Client: The target is the eukaryotic small nuclear ribonucleoprotein E: MASTKVQRIMTQPINLIFRFLQSKARIQIWLFEQKDLRIEGRITGFDEYMNLVLDEAEEVSIKKNTRKPLGRILLKGDNITLMMNTGK

The starting nanobody, numbered sequentially along its chain, is: QVQLQESGGGLVQSGGSLRLSCAASRNDSYSFGVGWYRQAPGNQRELVASILMLGTTKYVDSVKGRFTISRDIAENTVYLQMNSLNPEDTAVYYCKGEFPESGEPLSYWGKGTQVTVSS

Consultant: All structures and outcomes here are computed, with each change in binding judged by how a prediction model rates the variant's interface.

Client: The first trial combines S50->I in the binder's CDR2 with E104->W in CDR3. What happens?

Consultant: S50 grazes the target's F32, and E104 forms a salt bridge with the target's R38. The pair ranks far worse than the start, and no reliable complex is predicted. Tryptophan cannot replace the charge pairing, which may matter, but either swap could be responsible.

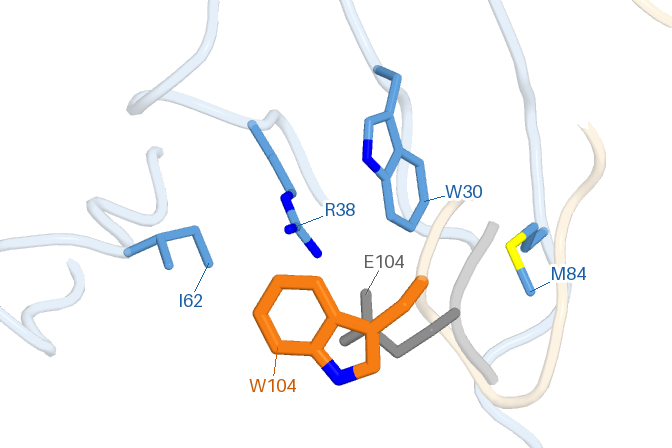
E104->W is overlaid on the earlier pose near target W30, R38 and M84, with the old side chain gray, the new one orange and target residues blue. These views use one predicted model apiece and draw its polar contacts as dashes; the text follows the consensus of the predictions, so the two can differ.

Client: What about L54->I with P105->I?

Consultant: In CDR2, L54 nestles against the target's I17, M50, G77 and I80, while P105 in CDR3 rests on its W30, L82 and M84. Together the swaps are predicted to be severely damaging, leaving the placement uncertain. Both positions stay hydrophobic, so shape probably matters at one or both.

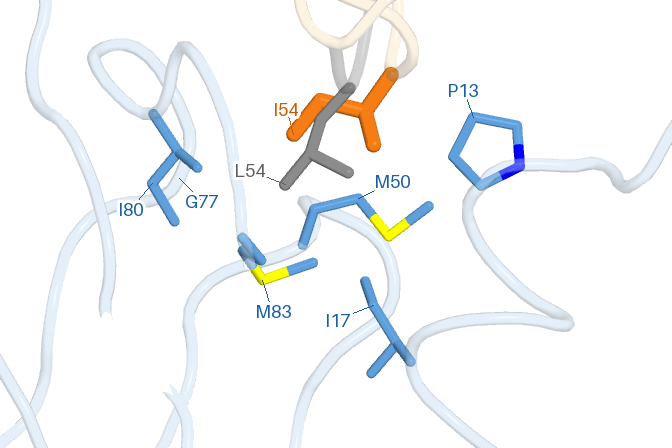
L54->I is overlaid on the earlier pose among target I17, M50, G77 and I80.

Client: And N27->R in CDR1, together with E101->M in CDR3?

Consultant: N27 has no consistent contact with the target, and E101 only brushes its M84. This variant ranks much worse, with no dependable binding mode. Such sparse contacts don't explain the result.

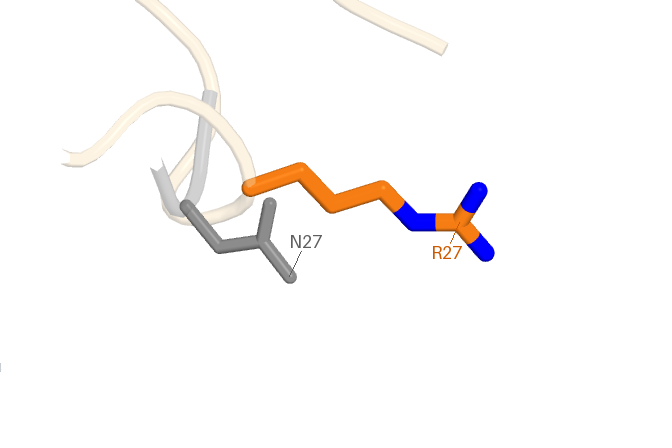
N27->R is shown with no target residue close enough to draw.

Client: How does L54->Q do alone?

Consultant: It replaces the leucine lying against target I17, M50, G77 and I80, and the predicted damage is large. The model cannot settle on a complex. A polar amide is probably a poor match for this mostly nonpolar patch.

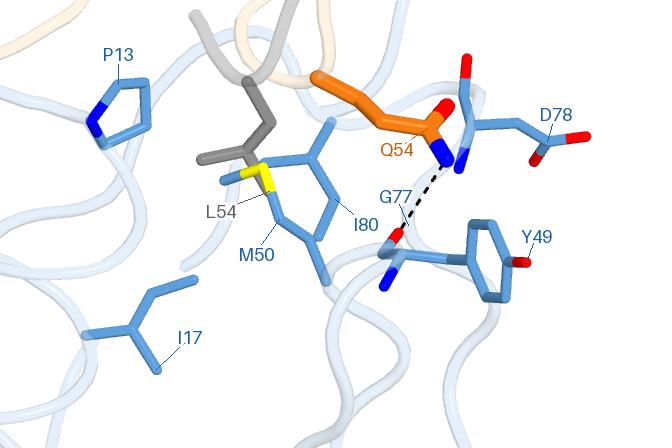
L54->Q appears beside target I17, M50, G77 and I80.

Client: Suppose the trial is P105->F.

Consultant: The proline sits on the target's W30, L82 and M84. Phenylalanine ranks far worse and gives no trustworthy pose. It suits hydrophobic surroundings in principle, but it may be too bulky, or CDR3 may need proline's backbone constraint.

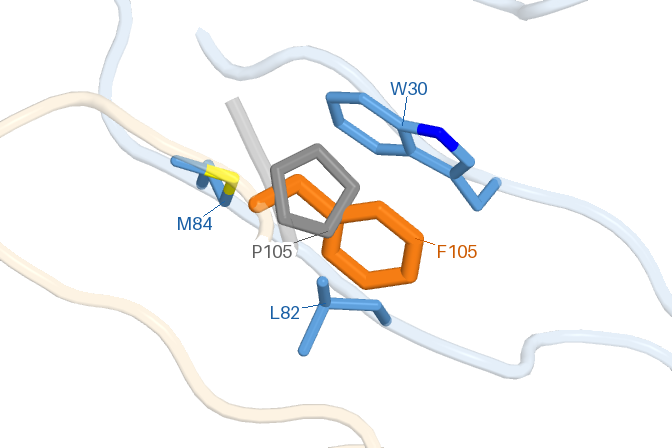
P105->F is overlaid on the earlier pose by target W30, L82 and M84.

Client: What does L52->P do in CDR2?

Consultant: L52 lies against the target's F32, N79, I80 and T81. The swap is predicted to be highly damaging, and the docking becomes unreliable. Proline has less reach and lacks a backbone NH, so it could both leave a gap and distort the loop.

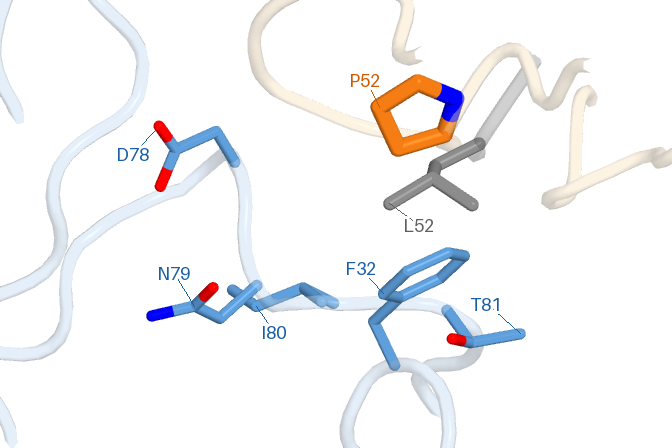
L52->P is shown with target F32, N79, I80 and T81.

Client: How about S50->E with L52->N?

Consultant: These replace the binder's light touch on target F32 and its leucine contact spanning F32 and N79 to T81. The combination ranks far below the start, without a credible complex. Putting a charge and an amide near an aromatic ring plausibly spoils nonpolar packing, though their effects can't be separated.

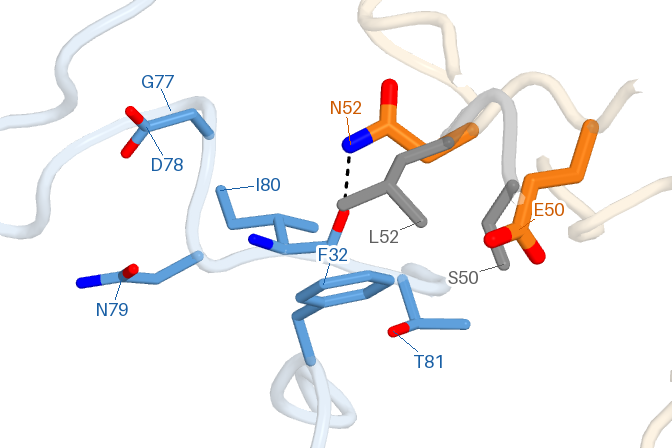
S50->E and L52->N are shown near target F32, N79, I80 and T81.

Client: Next is Y30->I in CDR1 with P100->E in CDR3.

Consultant: Y30 makes no lasting target contact, and P100 leans on the target's M84. The pair ranks worse. I30 just reaches target M10, and E100 still lies against M84. A charge beside methionine or a looser CDR3 might be the cost, but the swap at 30 could contribute too.

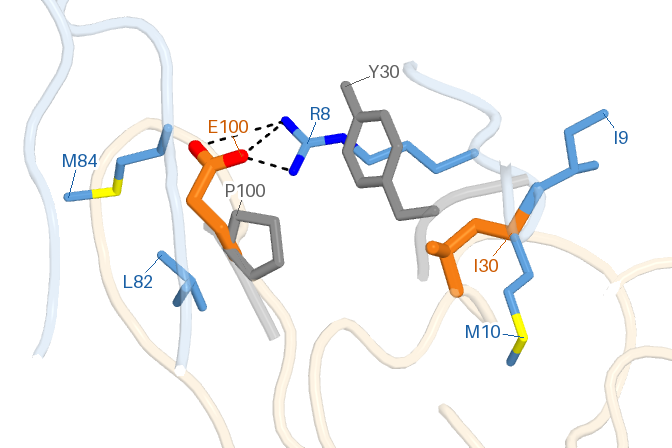
Y30->I and P100->E are shown with target residues including M10, L82 and M84.

Client: And P105->T by itself?

Consultant: This again replaces the proline on target W30, L82 and M84, and it is predicted to be very damaging. No convincing pose emerges. Since small threonine fares badly just as large phenylalanine does, proline's compact ring and restricted backbone look more important than size alone.

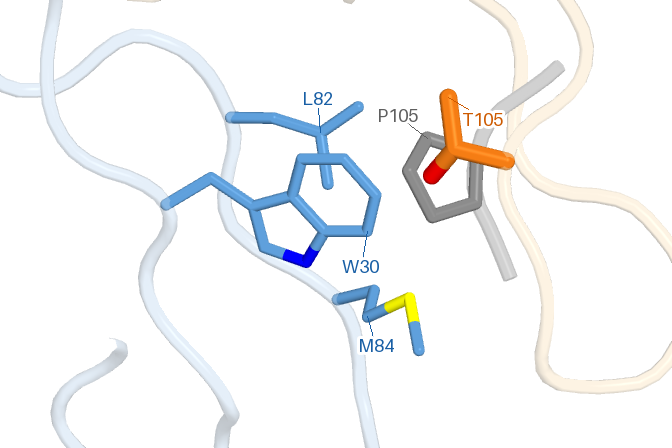
P105->T sits beside target W30, L82 and M84.

Client: What comes of Y30->G with T56->G?

Consultant: Y30 has no regular partner on the target, while T56 in CDR2 presses against its D78. This variant ranks better and becomes the current lead. G30 skims target T11, and G56 keeps only a faint touch on D78. Elsewhere, the binder's L54 gains contact with target M83, and its framework I73 with target P13. Trimming side chains may let the loops settle more snugly, though neither swap can take the credit alone.

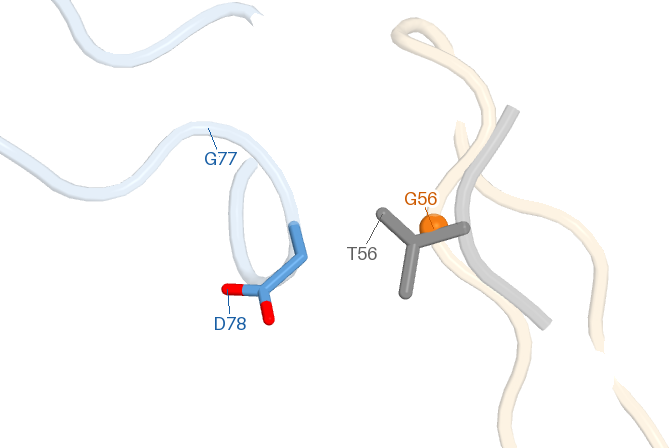
T56->G is shown next to target G77 and D78.

Client: On that lead, what about L52->T with F99->D?

Consultant: L52 covers target F32 and N79 to T81, while F99 in CDR3 only grazes target L82. The pair ranks much worse than the current lead, and its placement is unresolved. Shortening the leucine fits the earlier losses at 52, but exchanging an aromatic ring for a charge could also disturb CDR3.

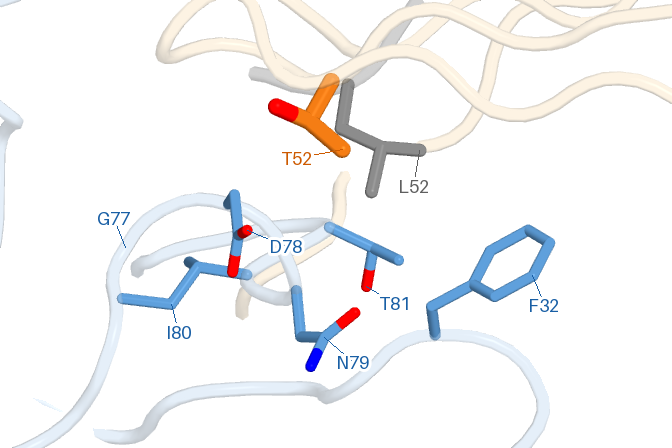
L52->T is overlaid on the earlier pose near target F32, N79, I80 and T81.

Client: How does G33->A fare in CDR1?

Consultant: The glycine has no stable contact with the target. Alanine is predicted to be advantageous, so it joins the current lead. Its methyl group meets target T81. The binder's M53 also gains a backbone-to-backbone hydrogen bond with T81, and its K58 bonds to the backbone of target D78. The methyl may fill a small gap or steady the binder, helping CDR2 line up with the target's strand.

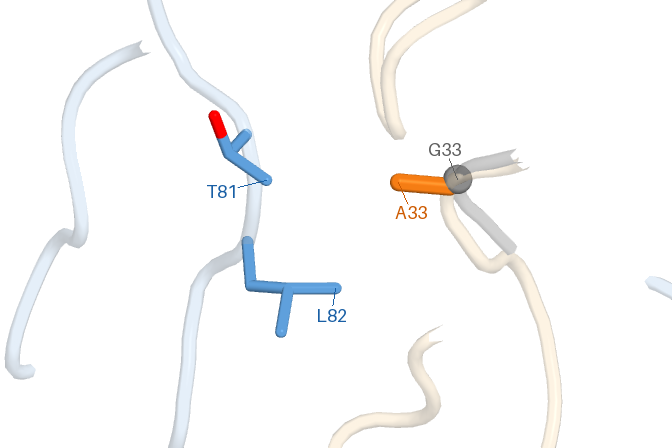
G33->A is shown beside target T81 and L82.

Client: And the swap L52->I?

Consultant: It changes the leucine against target F32 and N79 to T81 into its isomer. The variant ranks far worse, with no well-defined complex. Hydrophobicity is preserved, so the site seems to need leucine's particular shape, which branches farther from the backbone. That fits the results with proline, asparagine and threonine too.

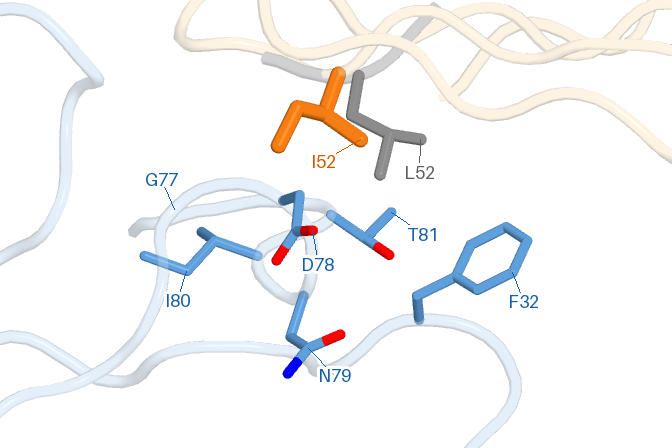
L52->I is shown against target F32, N79, I80 and T81.

Client: What about S29->N in CDR1?

Consultant: S29 hydrogen-bonds to target T11 in the starting design but has no steady partner in the current lead. Asparagine is predicted to be tolerated, ranking about the same, and is not carried forward. It brushes target Q12, probably too lightly to matter.

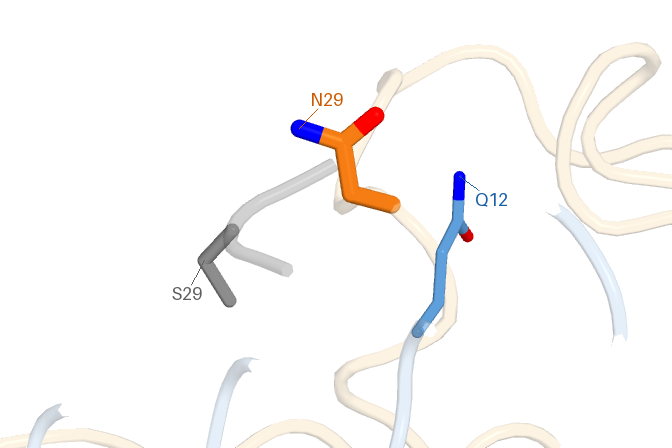
S29->N is shown near target Q12, with the old binder overlaid on the new pose.

Client: What happens with K58->Y in CDR2?

Consultant: K58 lies along the target's F32 and hydrogen-bonds to its N79 and the backbone of D78. Tyrosine ranks worse. It keeps the F32 contact but makes neither hydrogen bond, and the binder's L52 loses touch with N79. Lysine probably suits this spot because its flexible chain covers the ring while its amine reaches polar partners.

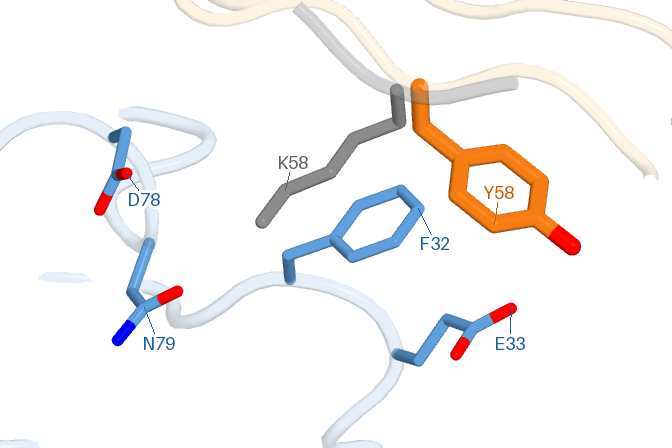
K58->Y is shown among target F32, E33, D78 and N79.

Client: And E98->L in CDR3?

Consultant: E98 lightly touches the target's T81 and L82. The ranking is essentially unchanged, so the current lead stays. L98 sits more firmly on L82, while the binder's A33 loses its contact with T81. The gain and loss may cancel.

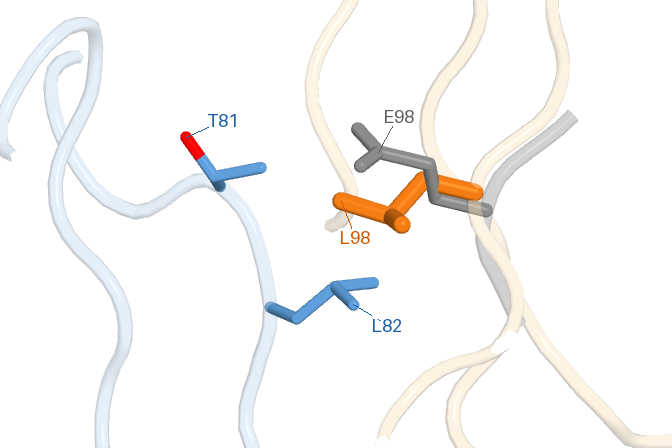
E98->L is shown by target T81 and L82.

Client: How do G56->A and E101->H do together?

Consultant: G56 skims the target's D78, and E101 its M84. The pair ranks better and becomes the current lead. A56 now rests against D78, while H101 remains only marginally in touch with M84. The binder's P100 gains contact with target L82, although A33 loses T81 and L52 loses N79. A methyl at 56 may restore packing without threonine's bulk, but the histidine could equally be responsible.

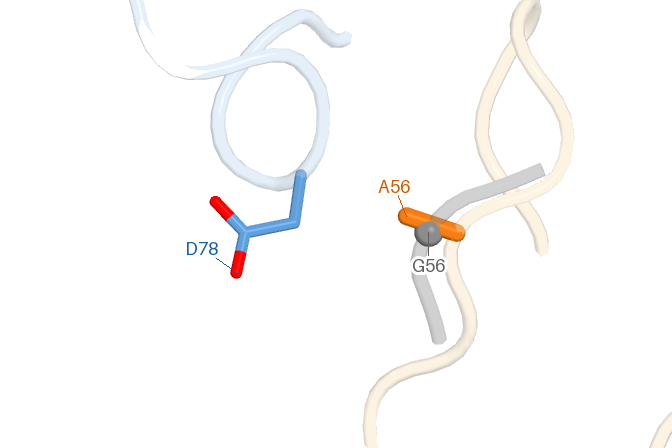
G56->A is shown next to target D78.

Client: Which design is best overall?

Consultant: That last one, which carries Y30->G, G33->A, T56->A (by way of glycine) and E101->H. It ranks far better than the start, and its interface is confidently predicted. Its sequence is: QVQLQESGGGLVQSGGSLRLSCAASRNDSGSFAVGWYRQAPGNQRELVASILMLGATKYVDSVKGRFTISRDIAENTVYLQMNSLNPEDTAVYYCKGEFPHSGEPLSYWGKGTQVTVSS

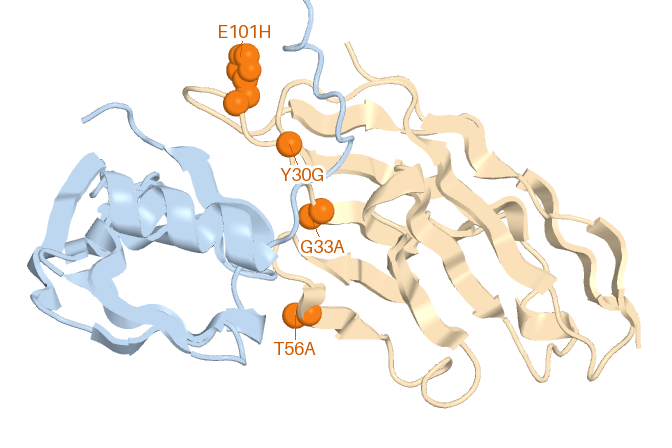
The whole final complex is shown with the target pale blue, the binder pale orange and the side chains that differ from the start as orange spheres.

Client: So what does this target want from a binder?

Consultant: The predictions favor a closely fitted hydrophobic CDR2. That means leucine at 52 against target F32, I80 and T81, and leucine at 54 against target P13, I17, I80 and M83. Between them, M53 contacts the target's L16, L82 and M83 and pairs its backbone with T81. Lysine at 58 covers target F32 and bonds to the backbone of D78.

In CDR3, they favor proline at 105 on target W30 and L82. P100 also meets L82, and E104 forms the salt bridge with target R38, though neither is tested alone. The binder's own F32, R71 and I73 gather around target M10, and their importance is untested.

Small side chains are favored around this core: alanine at 33 and, less certainly because the swaps are paired, glycine at 30 and alanine at 56. Positions 29 and 98 appear to allow some variation. The predictions argue against a polar residue at 54, tyrosine at 58, and replacing P105 or L52, where even isoleucine is expected to cost a great deal.